Scientist: The target is a DUF2007 domain-containing protein from Armatimonadota, possibly just one domain of it.

Target sequence: MRWRILGAEERSRIGQFVAVAVAGDDMTATLVRDYLRTHGVAANFPPVTYIFRVIPEGTHIWVHYDDEADALGLLRQLEMEWYTES

Starting minibinder: SPRELARRILDYIKSKGITPEDLERIAREFAERGLELEAKKMAYIANAVRDLRADGLSEEEFDRFLAFEIEFFLYEMSEEDIERVIEVLRRQ

Predicted complex (target, then binder):
Amino acid sequence: MRWRILGAEERSRIGQFVAVAVAGDDMTATLVRDYLRTHGVAANFPPVTYIFRVIPEGTHIWVHYDDEADALGLLRQLEMEWYTES
Amino acid sequence: SPRELARRILDYIKSKGITPEDLERIAREFAERGLELEAKKMAYIANAVRDLRADGLSEEEFDRFLAFEIEFFLYEMSEEDIERVIEVLRRQ
């Protein structure tokens, strides 16, 4: 399963939302979203038809821009847990 | 603002006890009128309510997460479309 944290130049903004991660499939996107939600950050990966964007790499996970720093910190924790799992 | 409007819609859904089934019925009514964007967005919100209620969230978590979903719902809607949705929800 594949996902990654978006770099500063990739964190596009639409309205009050900012993209913080991209996942290659829906199961992975769900796990990333649910990790953020479990730690109190509202997040989702809505169908592209609602956000007006097509992303070849997969789907973006969005949060409110006020939550960007907290989301990135949580995602760095998730990334560590993801790659140390045996 | 979109956040304020999303909160107003959330409050209508909660205060009137609007169910996912109600939202799906409203989506079908919009579709029958040729208002396909509104129909898709109502169906989206119905699914969001259903999913969030299945998760066992606190009331505060549910409100925050559903308000987020509704704000997405409003993102590309004109003021006229938003008013149409609010009026339909108000009549429930």
């Amino acid at each position: 399963m594949r996902w990654r944290i978006l770099g500063a130049e990739e964190r596009s903004r639409i309205g009050q939302f900012v993209a913080v991660a991209v996942a290659g499939d829906d199961m992975t996107a769900t796990l990333v979203r649910d990790y953020l939600r479990t730690h109190g950050v509202a997040a989702n990966f809505p169908p592209v038809t609602y956000i007006f964007r097509v992303i070849p790499e997969g789907t973006h996970i969005w949060v409110h821009y006020d939550d960007e720093a907290d989301a990135l910190g949580l995602l760095r924790q998730l990334e560590m847990e993801w790659y140390t799992e045996s | 603002s979109p956040r304020e409007l999303a909160r107003r819609i959330l409050d209508y859904i909660k205060s009137k006890g609007i169910t996912p089934e109600d939202l799906e019925r409203i989506a079908r009514e919009f579709a029958e009128r040729g208002l396909e964007l509104e129909a898709k967005k109502m169906a989206y919100i119905a699914n969001a309510v259903r999913d969030l209620r299945a998760d066992g969230l606190s009331e505060e978590e549910f409100d925050r997460f559903l308000a987020f979903e509704i704000e997405f719902f409003l993102y590309e809607m004109s003021e006229e479309d938003i008013e149409r949705v609010i009026e339909v929800l108000r009549r429930q």

Colleague: All the structures and outcomes here are computer predictions, with nothing measured in a lab.

Scientist: What does F68E do? In the binder's helix 4, Phe68 rests against target Phe17, Ala42, Ala43, Asn44, Val63 and His64.

Colleague: The modelled interface deteriorates, and the binder has no reliable placement. Glutamate probably fails because it puts a charge on a largely nonpolar patch that the ring covered.

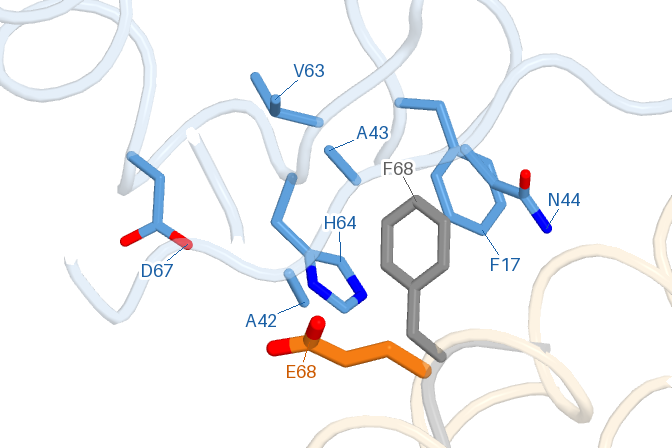
F68E is overlaid on the earlier pose near target Phe17, Ala42 and His64, with the old side chain gray, the new one orange and target residues blue. The close-ups each come from a single predicted structure, whose polar contacts are dashed; the description keeps to bonds found in a majority of the models.

Scientist: And D55N? Binder Asp55, in helix 3, has no stable contact with the target.

Colleague: The modelled interface improves, making this the baseline. Asn55 has no steady partner either, though binder Phe65 now meets target Gly40. Shedding a negative charge may help, but the contacts offer little explanation.

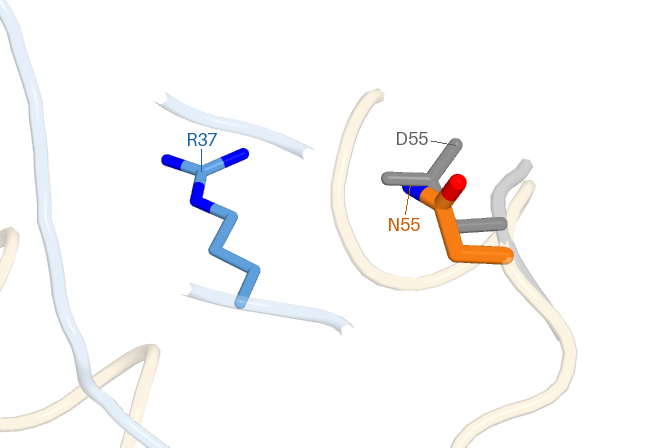
D55N is shown with target Arg37.

Scientist: What about E69D? The binder's Glu69, in helix 4, forms a salt bridge with target Arg37, and both hydrogen-bonds to and lies against target Asn44.

Colleague: Here the modelled interface improves greatly, and the swap is kept. Asp69 retains the salt bridge and hydrogen bond without the packing. Binder Asp51 loses its bridge to target Arg37, and binder Phe65 leaves target Gly40. Perhaps the shorter acid holds the same partners with less flexibility or crowding.

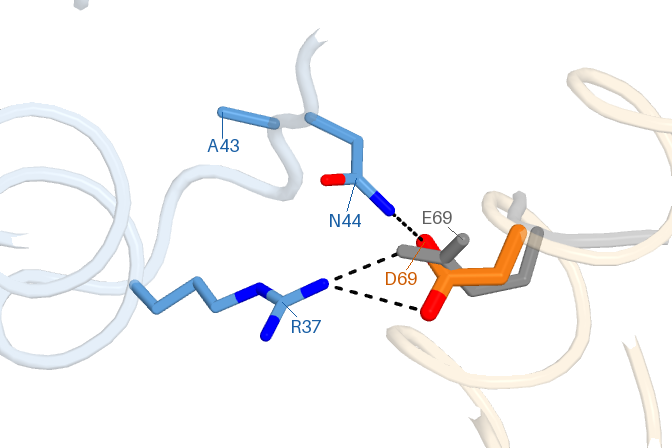
E69D appears beside target Arg37, Ala43 and Asn44.

Scientist: L37I changes a residue in binder helix 3 with no lasting target contact. What happens?

Colleague: The modelled interface holds level, so the baseline stays. Ile37 makes no steady contact either. Target Tyr50 trades binder Lys41 and Tyr44 for Lys40, and binder Tyr75 meets target Phe52, shifts that seem to balance out.

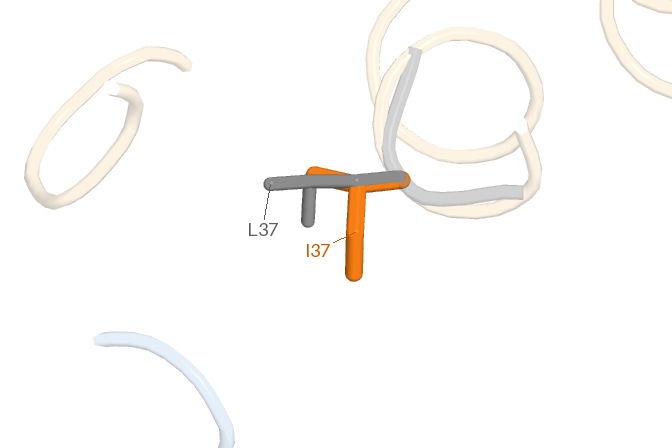
L37I is shown with no target residue close enough to draw.

Scientist: Suppose binder Phe68, on its patch around target Phe17 and Ala42, becomes isoleucine: F68I?

Colleague: The modelled interface deteriorates sharply, leaving no trustworthy pose. Being hydrophobic is apparently not enough, as a small branched side chain cannot reproduce the reach and flat face of the ring.

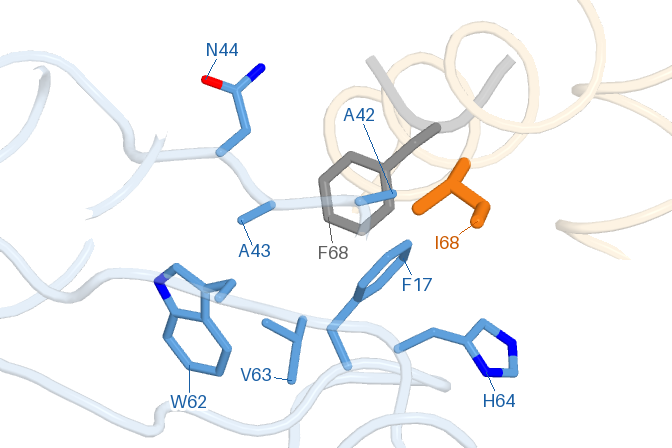
F68I is drawn among target residues including Phe17, Ala42 and Trp62.

Scientist: How does E71Q fare? Binder Glu71, in helix 4, leans on target Phe17 and hydrogen-bonds to target His64.

Colleague: The modelled interface is about the same, and the swap is dropped. Gln71 still leans on Phe17 but bonds to target Gln16 instead. Binder Arg3 and Tyr75 lose packing on target His64 and Gly15, respectively. The charge at 71 looks dispensable.

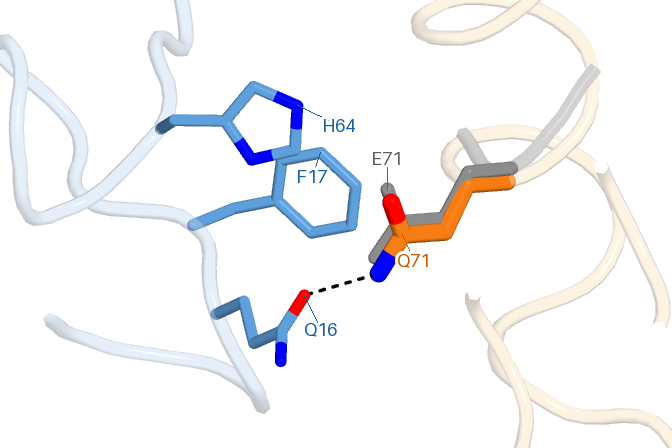
E71Q is pictured with target Gln16, Phe17 and His64.

Scientist: What about F68D with D69Y? Binder Phe68 covers the patch by target Phe17, while Asp69 holds target Arg37 and Asn44.

Colleague: Together they make the modelled interface deteriorate severely, and the binder's position becomes uncertain. Losing either the ring or the salt bridge could be responsible, and this variant cannot separate them.

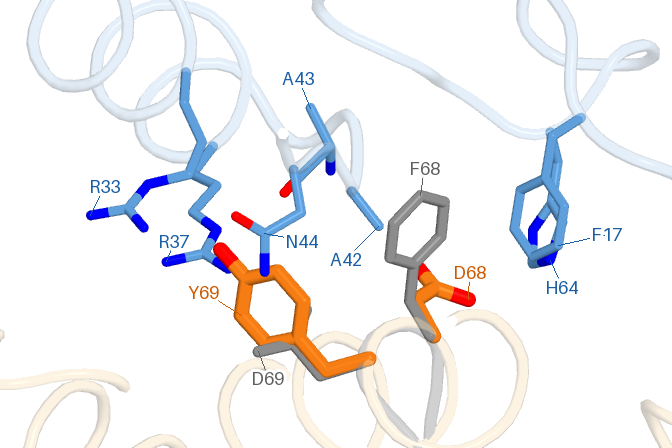
F68D and D69Y are overlaid on the earlier pose near target Phe17, Arg37 and Asn44.

Scientist: And R3N with K41R? In binder helix 1, Arg3 touches target His64 and pairs with target Asp66. In helix 3, Lys41 packs against and hydrogen-bonds to target Tyr50.

Colleague: There is no real change in the modelled interface, so neither is kept. Arg41 preserves both interactions with Tyr50, as another long, basic side chain might. Asn3 has no steady partner, and binder Tyr75 leaves target Gly15. The Arg3 contacts seem expendable.

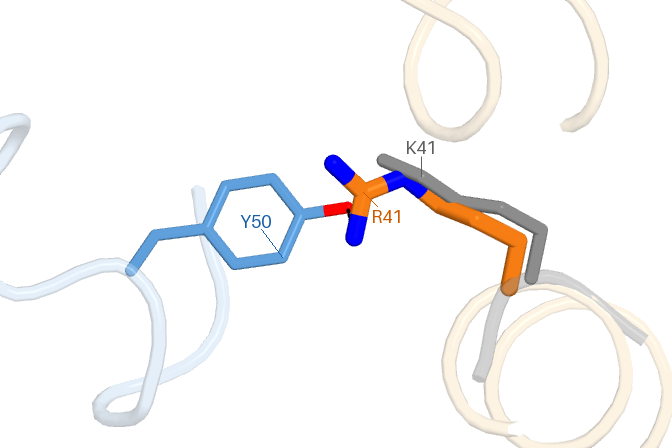
K41R is shown next to target Tyr50.

Scientist: Another variant pairs E60S with F68D in helix 4. Binder Glu60 has no regular partner, and Phe68 has its patch around target Phe17.

Colleague: The modelled interface deteriorates heavily, with no dependable pose. I suspect the swap at 68, given the earlier losses there, though E60S is not tested alone.

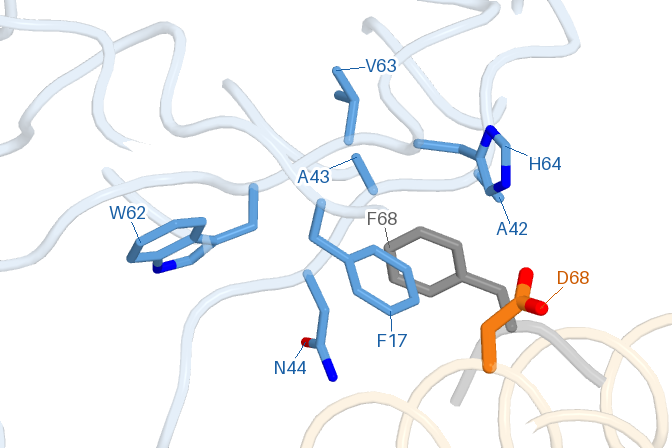
F68D is seen among target residues including Phe17, Ala43 and Val63.

Scientist: What of N55L with E76G? Binder Asn55 has no steady contact, and Glu76, in a binder loop, only grazes target Ile51.

Colleague: With these the modelled interface improves, and both enter the baseline. Leu55 lies against target Asp34 and Arg37, while Gly76 has no steady partner. Binder Asp51 now pairs with target Arg33, binder Leu52 meets target Arg37, and binder Phe65 regains target Gly40, though binder Tyr75 loses target Gly15. Leucine may seat helix 3 against the carbon portions of those charged side chains, but neither swap can take the credit alone.

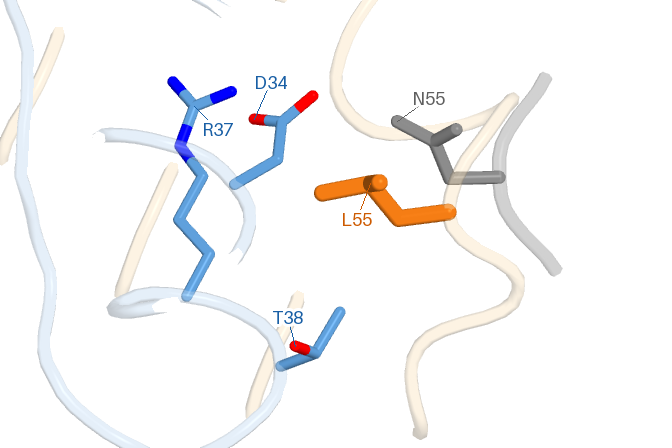
N55L is displayed with target Asp34, Arg37 and Thr38.

Scientist: Does K40L matter? Binder Lys40, in helix 3, has no persistent target contact.

Colleague: It leaves the modelled interface much as it was and is not adopted. Leu40 finds no steady partner, so the added hydrophobic surface probably goes unused.

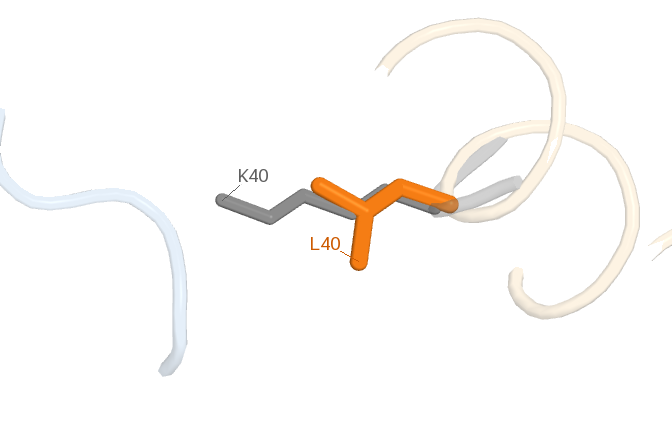
K40L appears with no target residue near enough to draw.

Scientist: How about F68Y with F72Y? Binder Phe68 occupies its usual patch, and Phe72, a helical turn along, contacts target Phe17, Asn44, Phe45, Pro46 and Trp62.

Colleague: The modelled interface deteriorates drastically, and no pose is convincing. Each swap adds just a hydroxyl, which may be crowded or buried without a partner. Either ring, or both, could be the sensitive one.

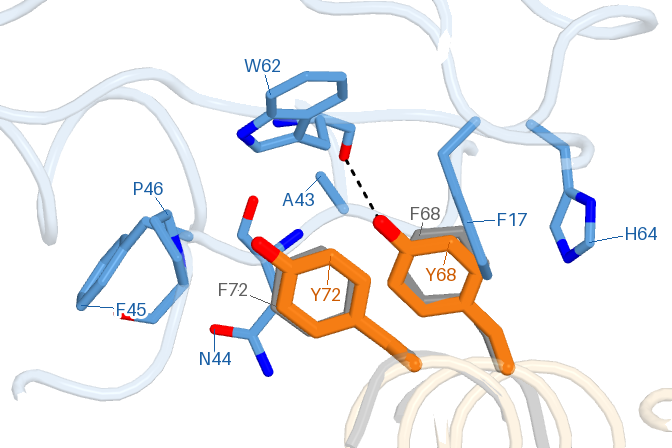
F68Y and F72Y are shown near target Phe17, Asn44, Pro46 and Trp62.

Scientist: And K40L with E71A? Binder Lys40 lacks a steady partner, and Glu71 rests on target Phe17.

Colleague: The modelled interface is essentially unchanged, so the baseline stands. Leu40 brushes target Thr49 and Tyr50, and Ala71 only skims target Gln16 and Phe17. Packing from position 71 apparently adds little.

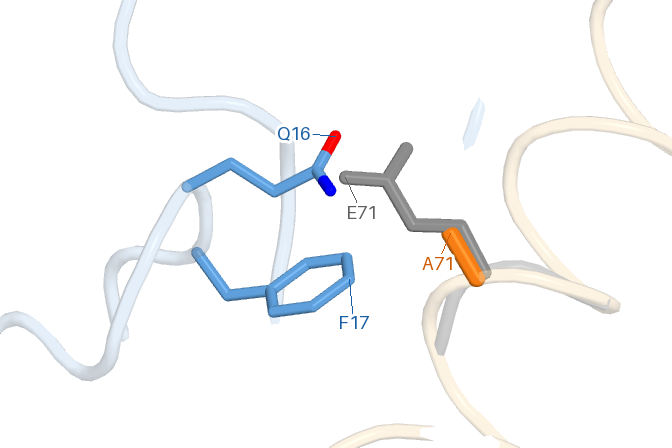
E71A is drawn beside target Gln16 and Phe17.

Scientist: What if K40L, at that unengaged binder position, comes with Y44E? Binder Tyr44, in helix 3, sits on target Pro47 and hydrogen-bonds to target Thr49.

Colleague: The modelled interface neither improves nor deteriorates, and both are set aside. Glu44 still reaches Pro47 but lacks the hydrogen bond, and Leu40 stays unengaged. Binder Tyr75 gains target Gly15, while binder Arg3 stops packing against target His64. A ring seems optional at 44.

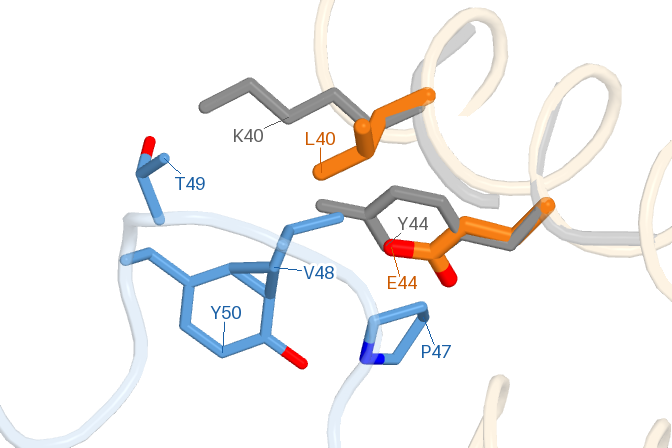
Y44E and K40L are pictured with target Pro47, Val48, Thr49 and Tyr50.

Scientist: What comes of F68L with Y75L? Binder Phe68 lies by target Phe17, and Tyr75, in the loop after helix 4, lies against target Ile14.

Colleague: The modelled interface deteriorates greatly, without a credible pose. Leucine may underfill the site at 68, as isoleucine seems to, but Y75L could also contribute.

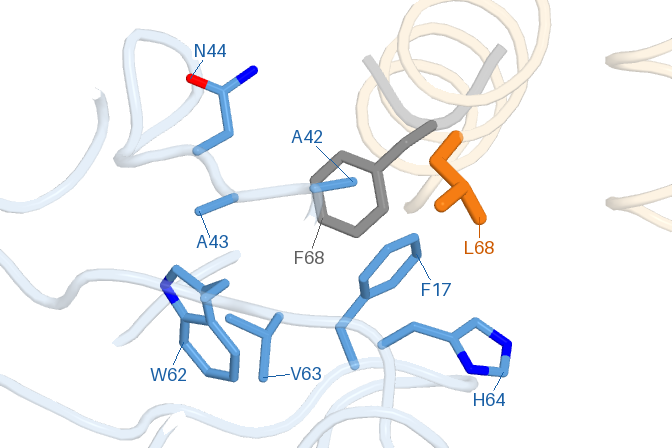
F68L is shown amid target residues including Phe17, Asn44 and His64.

Scientist: And R3F? Binder Arg3 now hydrogen-bonds to target Gln16 and His64, and also rests against the latter.

Colleague: Little changes in the modelled interface, and Arg3 stays. Phe3 just brushes Gln16, while binder Glu71 picks up a hydrogen bond to that residue and binder Tyr75 meets target Gly15. Position 3 again looks peripheral.

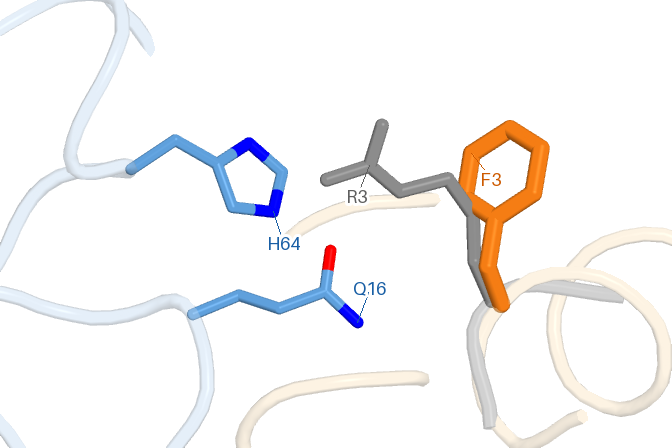
R3F appears with target Gln16 and His64.

Scientist: What does D69Y do alone? Binder Asp69 has its salt bridge to target Arg37 and hydrogen bond to target Asn44.

Colleague: The modelled interface deteriorates steeply, and the binder cannot be placed with confidence. Tyrosine is bulky and has no charge to pair with arginine. Both acids give a pose here, so the site likely wants a negative charge, preferably on a short side chain.

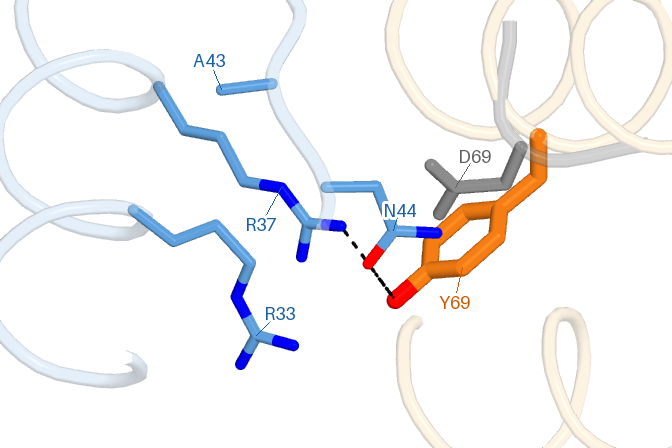
D69Y is seen near target Arg33, Arg37, Ala43 and Asn44.

Scientist: And Y75D, where the binder's loop tyrosine leans on target Ile14?

Colleague: The modelled interface deteriorates, so Tyr75 remains. Asp75 forms a salt bridge with target Arg53 but gives up Ile14. A probably exposed ion pair seems a poor trade for that nonpolar contact.

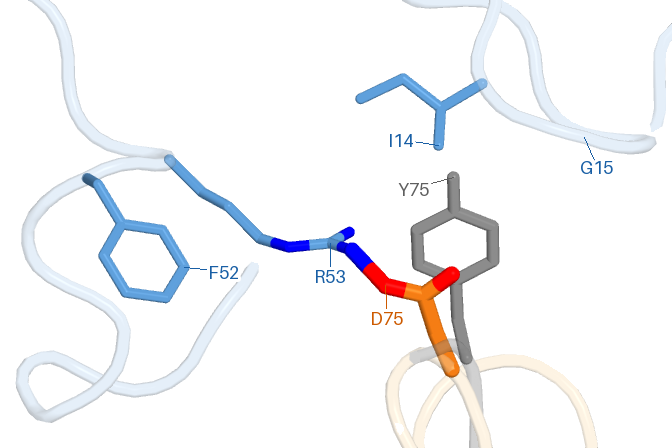
Y75D is drawn with target Ile14, Gly15, Phe52 and Arg53.

Scientist: What about F68D by itself, replacing the binder ring that spans target Phe17, Ala42 through Asn44, Val63 and His64?

Colleague: Once more the modelled interface deteriorates severely, with no reliable pose. A short, charged side chain presumably leaves the patch unfilled and is costly to bury. This swap would suffice to explain the losses in both pairs that contain it.

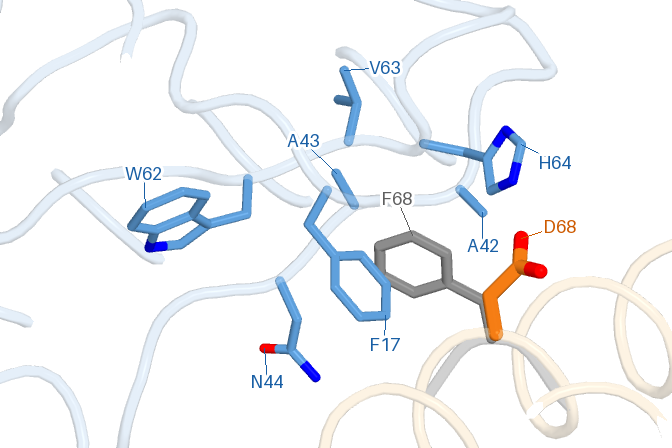
F68D is overlaid on the earlier pose near target Phe17, Ala42, Trp62 and His64.

Scientist: Which design comes out best overall?

Colleague: The baseline carrying D55L, E69D and E76G relative to the start. Its modelled interface improves greatly on the original and is predicted with confidence.

Final sequence: SPRELARRILDYIKSKGITPEDLERIAREFAERGLELEAKKMAYIANAVRDLRALGLSEEEFDRFLAFDIEFFLYGMSEEDIERVIEVLRRQ

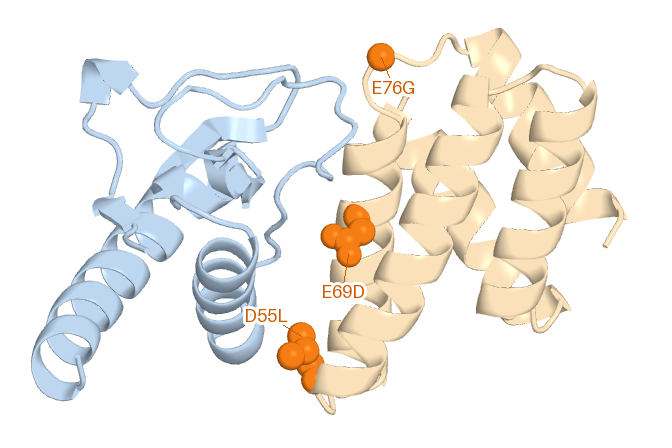
The whole final complex shows the target in pale blue, the binder in pale orange and side chains that differ from the start as orange spheres.

Scientist: So what does this target want from a binder?

Colleague: The predictions favor an interface centred on binder helix 4. It needs phenylalanine at 68, on the patch around target Phe17 and Ala42, and aspartate at 69, holding target Arg37 and Asn44. Phe72, against target Pro46 and Trp62, is prudent to keep, though it is only changed together with 68. Tyr75 adds useful packing on target Ile14. In helix 3, Leu55 against target Asp34 and Arg37 is favored, at least alongside Gly76.

Binder positions 3, 37, 40, 41, 44 and 71 tolerate the swaps tried, without gain. The predictions argue against acids or isoleucine at 68, tyrosine at 69 and aspartate at 75. Leucine or tyrosine at 68 is also suspect, although each appears only with a second swap.